The target is the DUF4265 domain-containing protein from Actinomycetes, possibly a single domain of it.

Target sequence: MLNVTDIPAAEHPHSFPELTITRCCFSPAQSPFFTYGICYLDVVTIDSAHLVASVVQKSGHRTLRVALVADHQDRNQLHELLHGKVVEAALPHEWLQSTYLSVDLPPGTDPATLREALKAPAQAGALHWEIDS

Starting binder sequence: QSESSEERLRRRAANALEALIKKGKSMGDKELVELAKRTIEKIRRKHGIDSRMRIKMVVLINLAEEIIKSGSKENIRRALSIMRSILRQ

Structure prediction before any mutation:
Amino acid sequence: MLNVTDIPAAEHPHSFPELTITRCCFSPAQSPFFTYGICYLDVVTIDSAHLVASVVQKSGHRTLRVALVADHQDRNQLHELLHGKVVEAALPHEWLQSTYLSVDLPPGTDPATLREALKAPAQAGALHWEIDS
Amino acid sequence: QSESSEERLRRRAANALEALIKKGKSMGDKELVELAKRTIEKIRRKHGIDSRMRIKMVVLINLAEEIIKSGSKENIRRALSIMRSILRQ
Repeated sequence: MLNVTDIPAAEHPHSFPELTITRCCFSPAQSPFFTYGICYLDVVTIDSAHLVASVVQKSGHRTLRVALVADHQDRNQLHELLHGKVVEAALPHEWLQSTYLSVDLPPGTDPATLREALKAPAQAGALHWEIDS
Repeated sequence: QSESSEERLRRRAANALEALIKKGKSMGDKELVELAKRTIEKIRRKHGIDSRMRIKMVVLINLAEEIIKSGSKENIRRALSIMRSILRQ
């Protein structure tokens, strides 16, 4: 079991010859689209190929992901609606192809307004969503 | 005759992957072809599709449409990443 330091180990990568300990910082406004179990500011180890080897401390951030069905007639309306909701909530986020949304949820953040907006479209099969920790 | 939501998603994902196989062959992209073939097989074998898998399949379908239209190398890399994630699940 690796103990996590609160010191940014990335400043001293050569201090850990086989592994680097750092905070996951893809971009302040971005969450990884296809990486599960790793959230913004999690403390991770990085191998010599610059890939995450393990998560040693959870930050408390979560990631909300929404995938819009590409050929659904309401797709553009849903994109605009969801985009407005995340901007209004001042949540860091990123869109892939205007159809896949990744939202960072800081510790203690309740995305209630966004969850409410997702309910009916999800039931109608227009999108799928999840929260990852 | 009616098709469940899960059956439709599986069919759409399989169709998208078959299209990526054809595109990969035309581009000489062996990794795209091989991963797409493995991903079709994985999807066929998996019993039940949880919400995480549904999202991966929808994003893959959407990326495939763009790849067929443009041949974008960036979108191909993203699709390979999703396929690897599906295969690990």

All structures here are predicted, and every statement about binding is computed from them rather than measured.

The first mutant changes three binder residues: R52->F, E66->R and R78->K. As long as these are included, the binder is predicted to underperform the parent sequence, which for now is the starting design. In the parent, R52 on helix 3 lies against the target's Y36 and E130 and forms a salt bridge with its D132. The binder's E66 only grazes target Q97, while R78, on helix 4, rests on target L96. Phenylalanine cannot pair with an acid, which may matter, but the mutant has no reliable modelled placement to inspect.

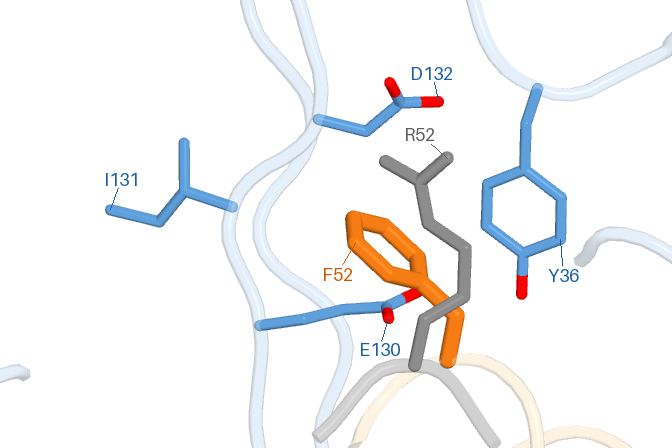
R52->F near target Y36, E130, I131 and D132, with the old side chain gray, the new one orange and target residues blue. Here and below, any dashes link polar atoms that lie close in one sampled model; the discussion ignores those that don't recur across predictions.

With R52->K, E66->K and R78->Q in place, the binder is expected to fall short of the parent sequence. Its docking is again uncertain. Lysine keeps the positive charge at 52 but lacks arginine's broad, flat tip, so charge alone may be insufficient there. The other two substitutions could equally be responsible.

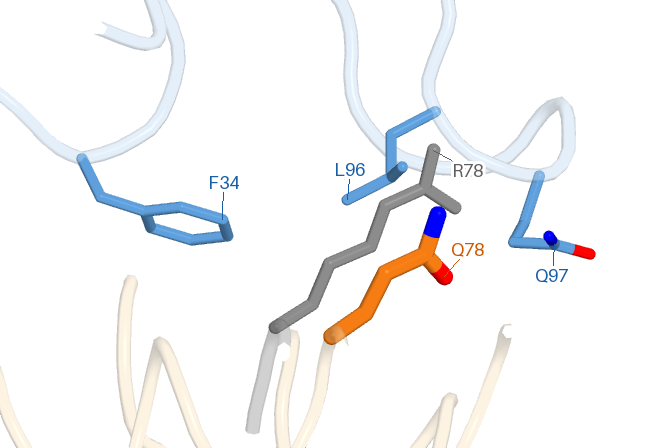
R78->Q with target F34, L96 and Q97.

If I had to sum up the prediction for R52->V and N62->S in a word, it would be worse. The binder's N62, on helix 3, hydrogen-bonds to the backbone of target L68 and A70. Serine may be too short to do the same, and valine cannot replace the salt bridge at 52. No dependable complex emerges to separate these explanations.

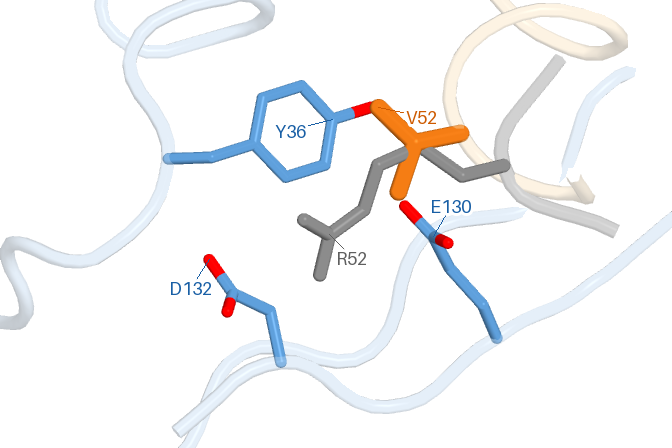
R52->V with target Y36, E130 and D132.

If we introduce R8->H, R12->H and R78->V, what we see is steady predicted binding. On the binder's helix 1, position 8 has no lasting contact either way, and position 12 gives up its salt bridge to target D71. V78 only brushes target L96, while the binder's V58 picks up target V69. The helix 1 bridge therefore looks dispensable, at least in this combination. We keep the parent.

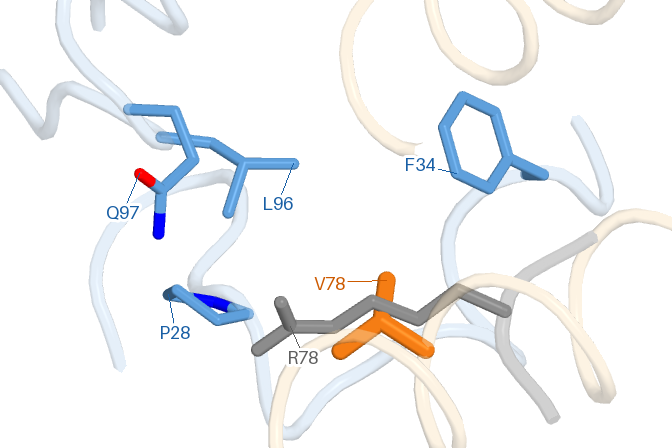
R78->V with target P28, F34, L96 and Q97.

As long as R8->Y, R52->M and V59->A are included, the binder is expected to trail the parent sequence. Methionine is long but uncharged, and alanine offers less surface to target Y100, which V59 touches from helix 3. The placement is too uncertain to show either effect. Every mutant so far without R52 has lost ground, although none changes it alone.

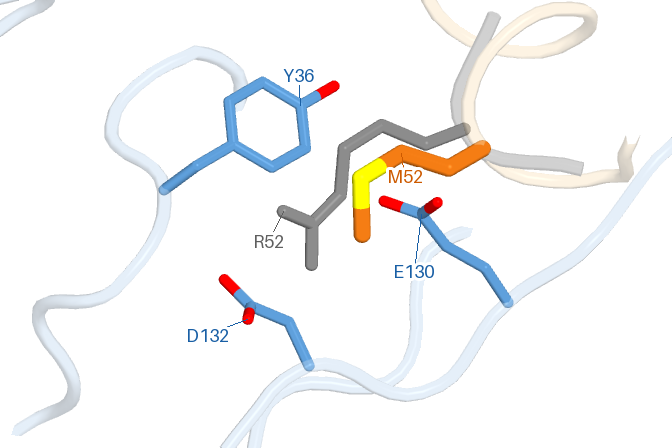
R52->M with target Y36, E130 and D132.

With E65->G and S81->Y in place, the binder outperforms the parent sequence in prediction. S81, on the binder's helix 4, hardly reaches target F34, whereas tyrosine lies against that ring and hydrogen-bonds to target T35. Glycine gives up only a faint contact with target A70, and the binder's V58 again gains target V69. Covering the exposed phenylalanine is a plausible source of the gain, though it is not tested separately. This mutant becomes the parent.

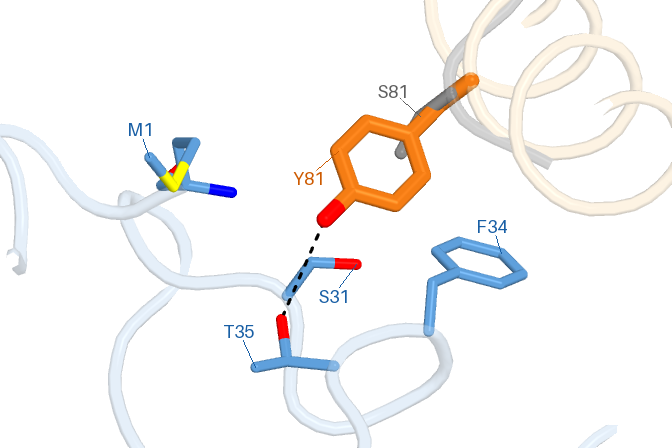
S81->Y with target M1, S31, F34 and T35.

For R54->Y with E66->D, the predicted verdict is much worse. The binder's R54, on helix 3, leans on target H128, and its E66 is marginal to the interface. A rigid ring may fit poorly at 54, and aspartate favors helices less than glutamate does. With no trustworthy bound structure, both remain guesses.

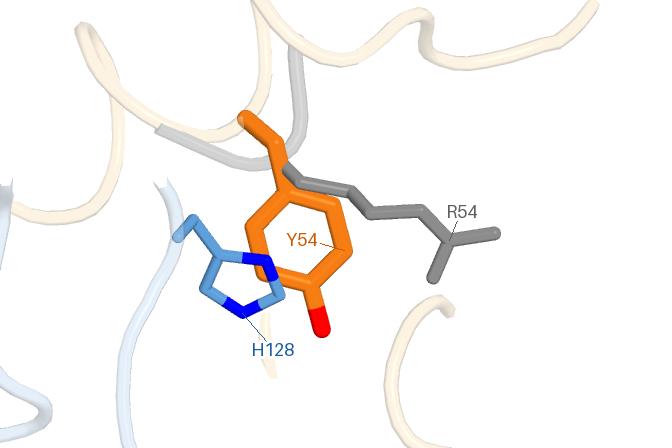
R54->Y beside target H128.

If we introduce I55->T, L63->S and E66->Y, what we see is far looser predicted binding, with no settled docking. The binder's I55 sits centrally on the target's strands, among A67, Y100, H128, W129 and E130. Threonine puts a hydroxyl into that close packing, where it may lack a partner. L63 and E66 only skim target Q97, but their replacements could also contribute.

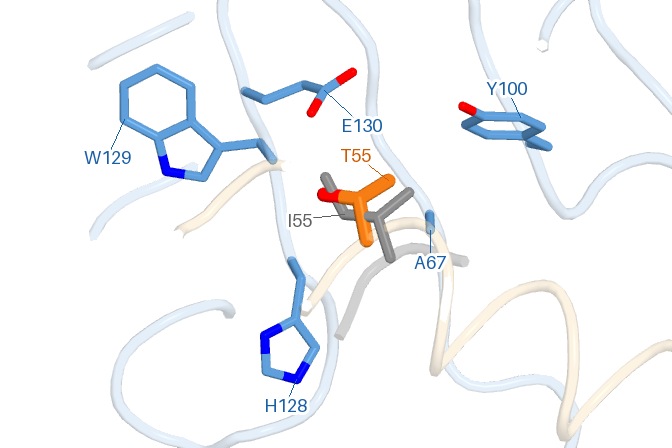
I55->T among target A67, Y100, H128, W129 and E130.

As long as R78->N, Y81->L and I82->A are included, the binder is predicted to outbind the parent sequence by a wide margin. All three lie on helix 4 and keep their packing partners: N78 meets target L96, and L81 and A82 meet target F34. The hydrogen bond to target T35 disappears, as does a salt bridge the parent makes between its R52 and target E130. These contacts do not explain the gain. Each new side chain is smaller, so perhaps the helix settles more comfortably against F34. All three are carried forward.

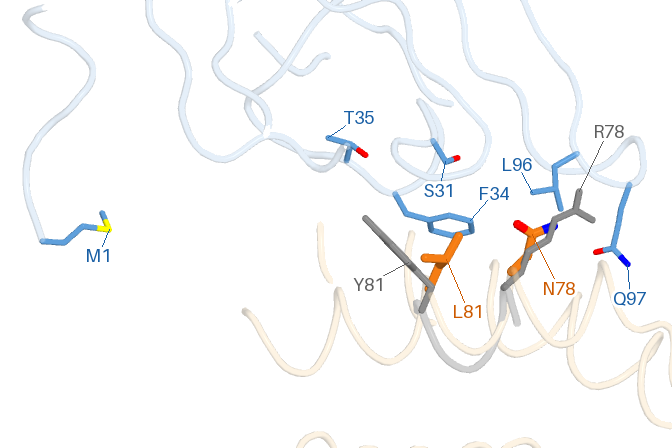
Y81->L and R78->N with target M1, S31, F34, T35, L96 and Q97.

With V59->I in place, the binder is expected to underperform the parent sequence badly. Both residues touch target F34 and Y100, but the hydrogen bond from the binder's N75 to target Q97 is lost. Since just one carbon has been added, the likely reading is that the space by these two rings is tight, and extra bulk disturbs the fit.

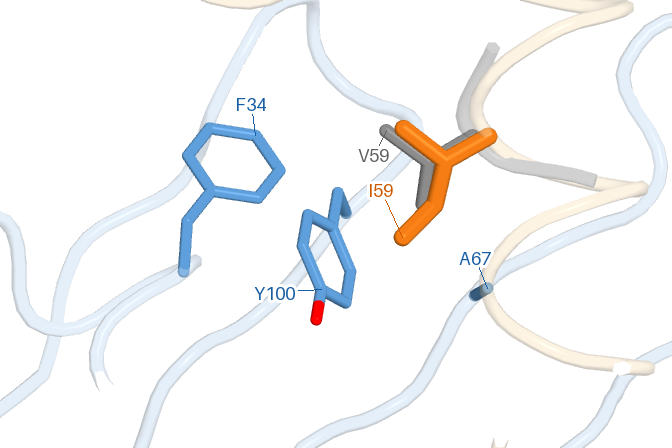
V59->I with target F34, A67 and Y100.

Summed up in a word, the prediction for V59->A with L81->Y is worse. Alanine still reaches target F34 and Y100. Tyrosine contacts target S31 and F34 and hydrogen-bonds to the backbone of P28, while the binder's I55 and V58 gain target R65 and H128, respectively. Added contacts evidently do not guarantee improvement. Alanine may underfill its space, or tyrosine may be too bulky for the remodelled helix 4.

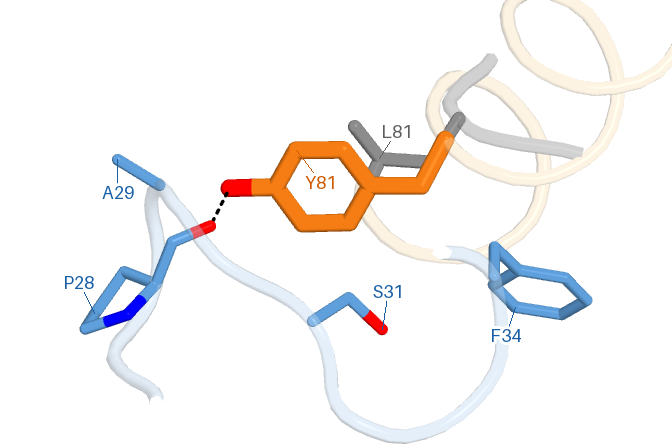
L81->Y with target P28, A29, S31 and F34.

If we introduce L63->M, modelled binding holds steady. Leucine at this helix 3 position rests on target L96, and methionine reaches F34 as well. Either hydrophobic side chain seems to serve, and the parent keeps leucine.

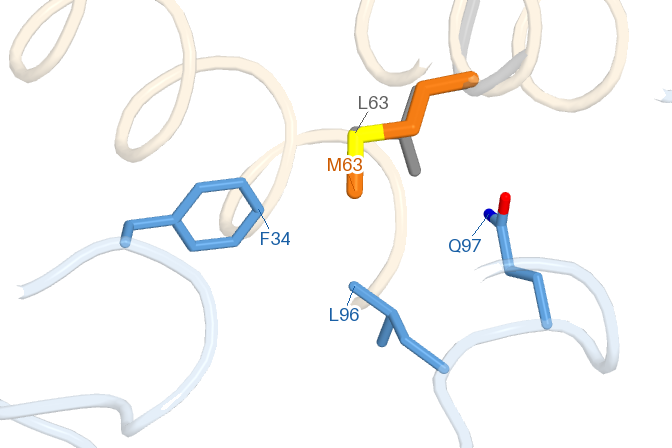
L63->M with target F34, L96 and Q97.

As long as R54->Y, N75->H and N78->W are included, the binder is predicted to fall far behind the parent sequence. Y54 retains target H128, and H75, on helix 4, retains the hydrogen bond to target Q97. W78 spreads beyond target L96 onto S31, F33 and F34. The contacts reveal no obvious fault. Tryptophan may crowd helix 4, but Y54 has now appeared in two poor mutants and is also a suspect.

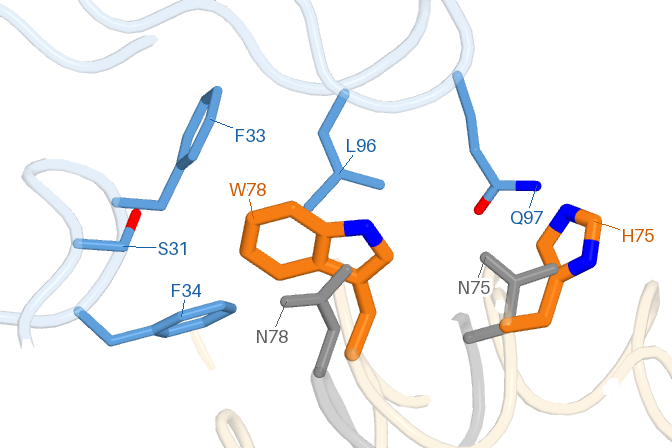
N78->W and N75->H with target S31, F33, F34, L96 and Q97.

With R54->D and V58->Y in place, the binder is expected to do far worse than the parent sequence, and it finds no convincing position on the target. The binder's V58 fits against target V69, where a tyrosine may have too little room. Aspartate, short and negative, may also be a poor substitute for the long arginine alongside target H128.

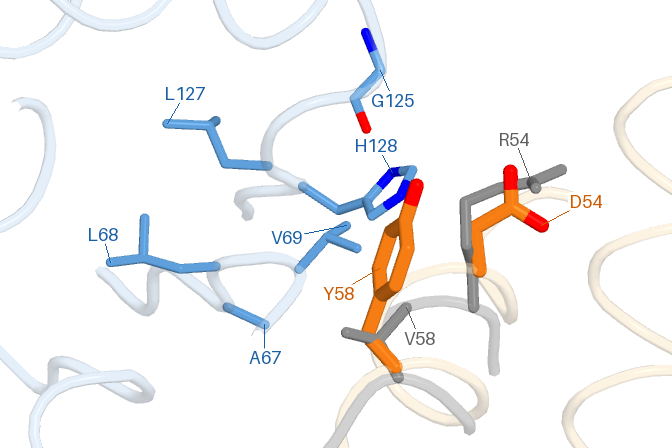
V58->Y and R54->D, laid onto the parent's pose, with target A67, L68, V69, G125, L127 and H128.

If I had to sum up the prediction for N75->Q in a word, it would be neutral. The longer amide trades the hydrogen bond to target Q97 for simple packing on the same residue. That bond therefore seems optional, and its loss probably does not account for the large cost of V59->I. The parent retains N75.

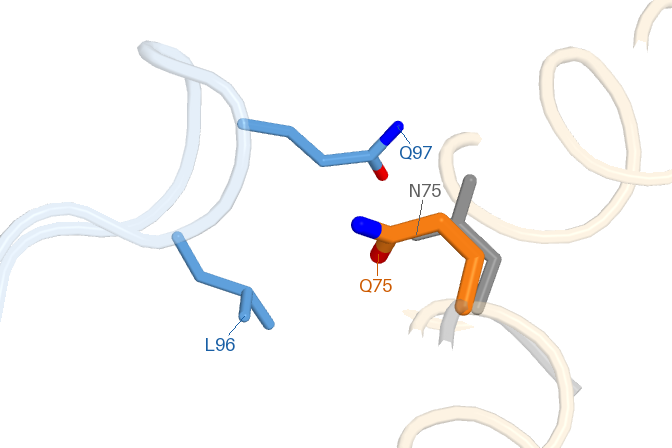
N75->Q with target L96 and Q97.

If we introduce I55->V, what we see is tighter predicted binding. Valine keeps the contacts with target Y100, H128, W129 and E130. Nearby, the binder's R52 regains its packing and salt bridge with target E130, and its V58 reaches target H128. Removing one carbon apparently lets helix 3 sit closer to the strands while the position stays hydrophobic. This single substitution joins the parent.

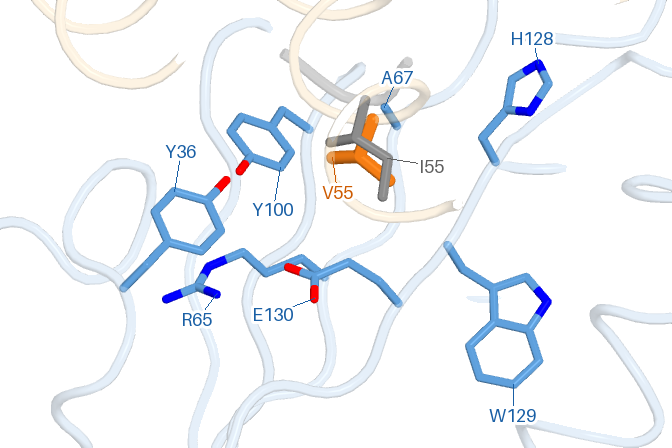
I55->V with target Y36, R65, A67, Y100, H128, W129 and E130.

As long as R54->L is included, the binder is expected to track the parent sequence closely. Leucine lies on target H128 just as arginine does, which suggests that this contact depends on an aliphatic side chain more than on positive charge. The parent is unchanged.

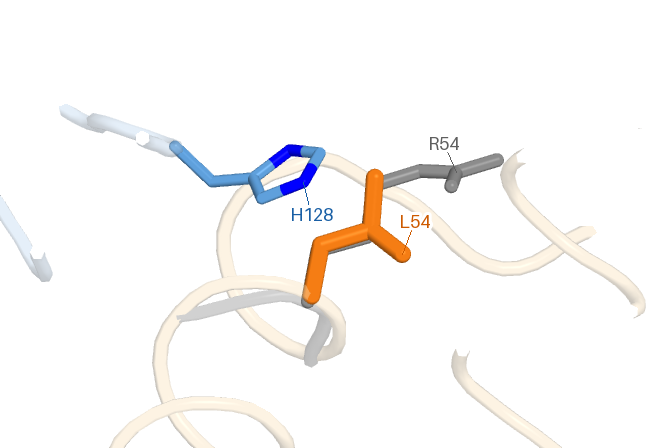
R54->L beside target H128.

With R52->Q and L81->Q in place, the binder underperforms the parent sequence in prediction. Q52 still touches target Y36 and E130 but cannot form the salt bridges to E130 and D132. Q81 leaves target F34, as does the binder's N78, and N75 loses its bond to target Q97. The binder's S85, I86 and Q89 engage F34 instead, apparently without making up the difference. Lost charge pairing and lost hydrophobic cover are both plausible causes.

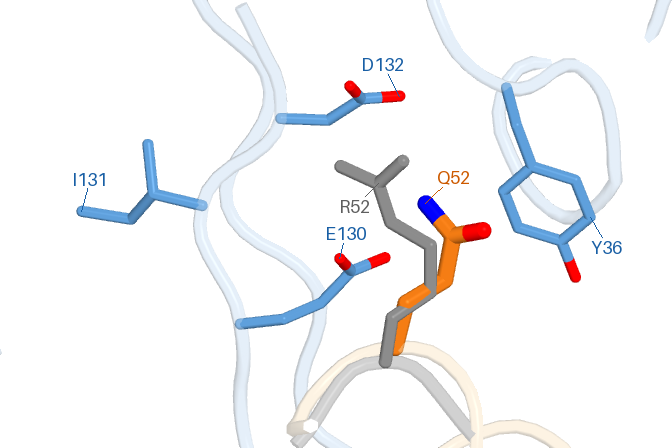
R52->Q with target Y36, E130, I131 and D132.

The predicted verdict on S51->N, V59->L and N62->T is much worse. N51 gains a hydrogen bond to the backbone of target W129, and L59 stays on target F34 and Y100. T62, however, abandons the backbone of target L68 and A70 for L96, Q97 and a hydrogen bond to T99. The whole binder shifts, with its V58 leaving target V69 and H128 and its R12 leaving target D71. Losing the asparagine anchor or enlarging position 59 could each drive this move.

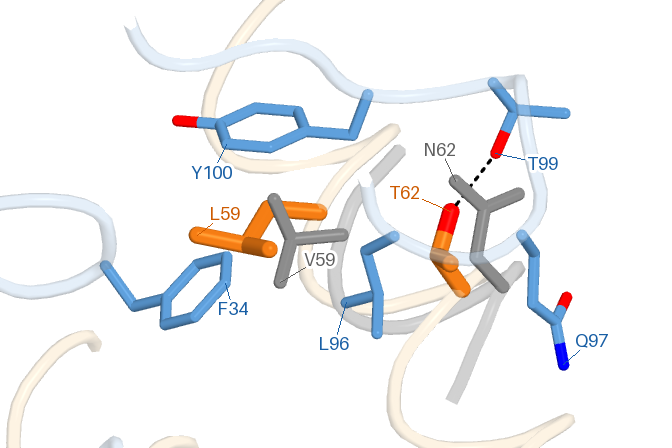
N62->T and V59->L with target F34, L96, Q97, T99 and Y100, the parent laid onto the new pose.

The best design overall is the I55->V mutant, which differs from the start by I55->V, E65->G, R78->N, S81->L and I82->A. It has a confidently modelled interface and is predicted to bind far better than the starting design.

Final binder sequence: QSESSEERLRRRAANALEALIKKGKSMGDKELVELAKRTIEKIRRKHGIDSRMRVKMVVLINLAGEIIKSGSKENIRNALLAMRSILRQ

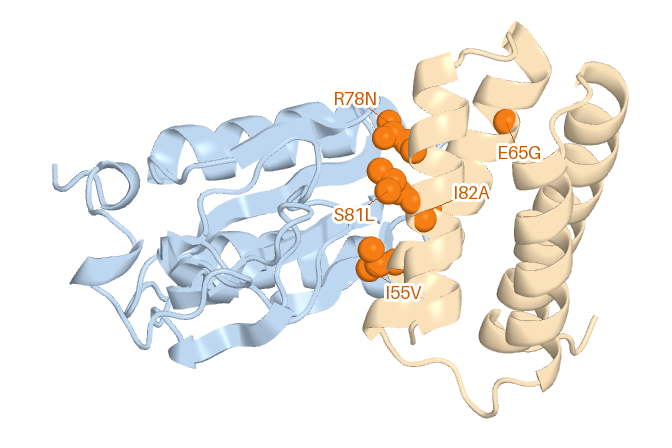
The whole final complex, with the target pale blue, the binder pale orange and side chains that differ from the start as orange spheres.

For this target, the predictions favor compact hydrophobic side chains along the binder's helix 3: valine at 55 against target Y100 and H128 through E130, at 58 against A67, V69 and H128, and at 59 against F34 and Y100. Flanking these, they favor arginine at 52 for the target's acidic E130 and D132, and asparagine at 62 for the backbone of L68 and A70, although neither was changed alone. On helix 4, the preferred combination is N78, L81 and A82, modest side chains around target F34. There is some freedom at binder positions 54 (arginine or leucine), 63 (leucine or methionine) and 75 (asparagine or glutamine). The clearest thing to avoid is extra bulk at 59. Large aromatics at 54, 58 or 78 and polar residues at 55 or 81 also accompany weaker predicted binding, always alongside other substitutions. Throughout, a close fit appears to count for more than additional contacts.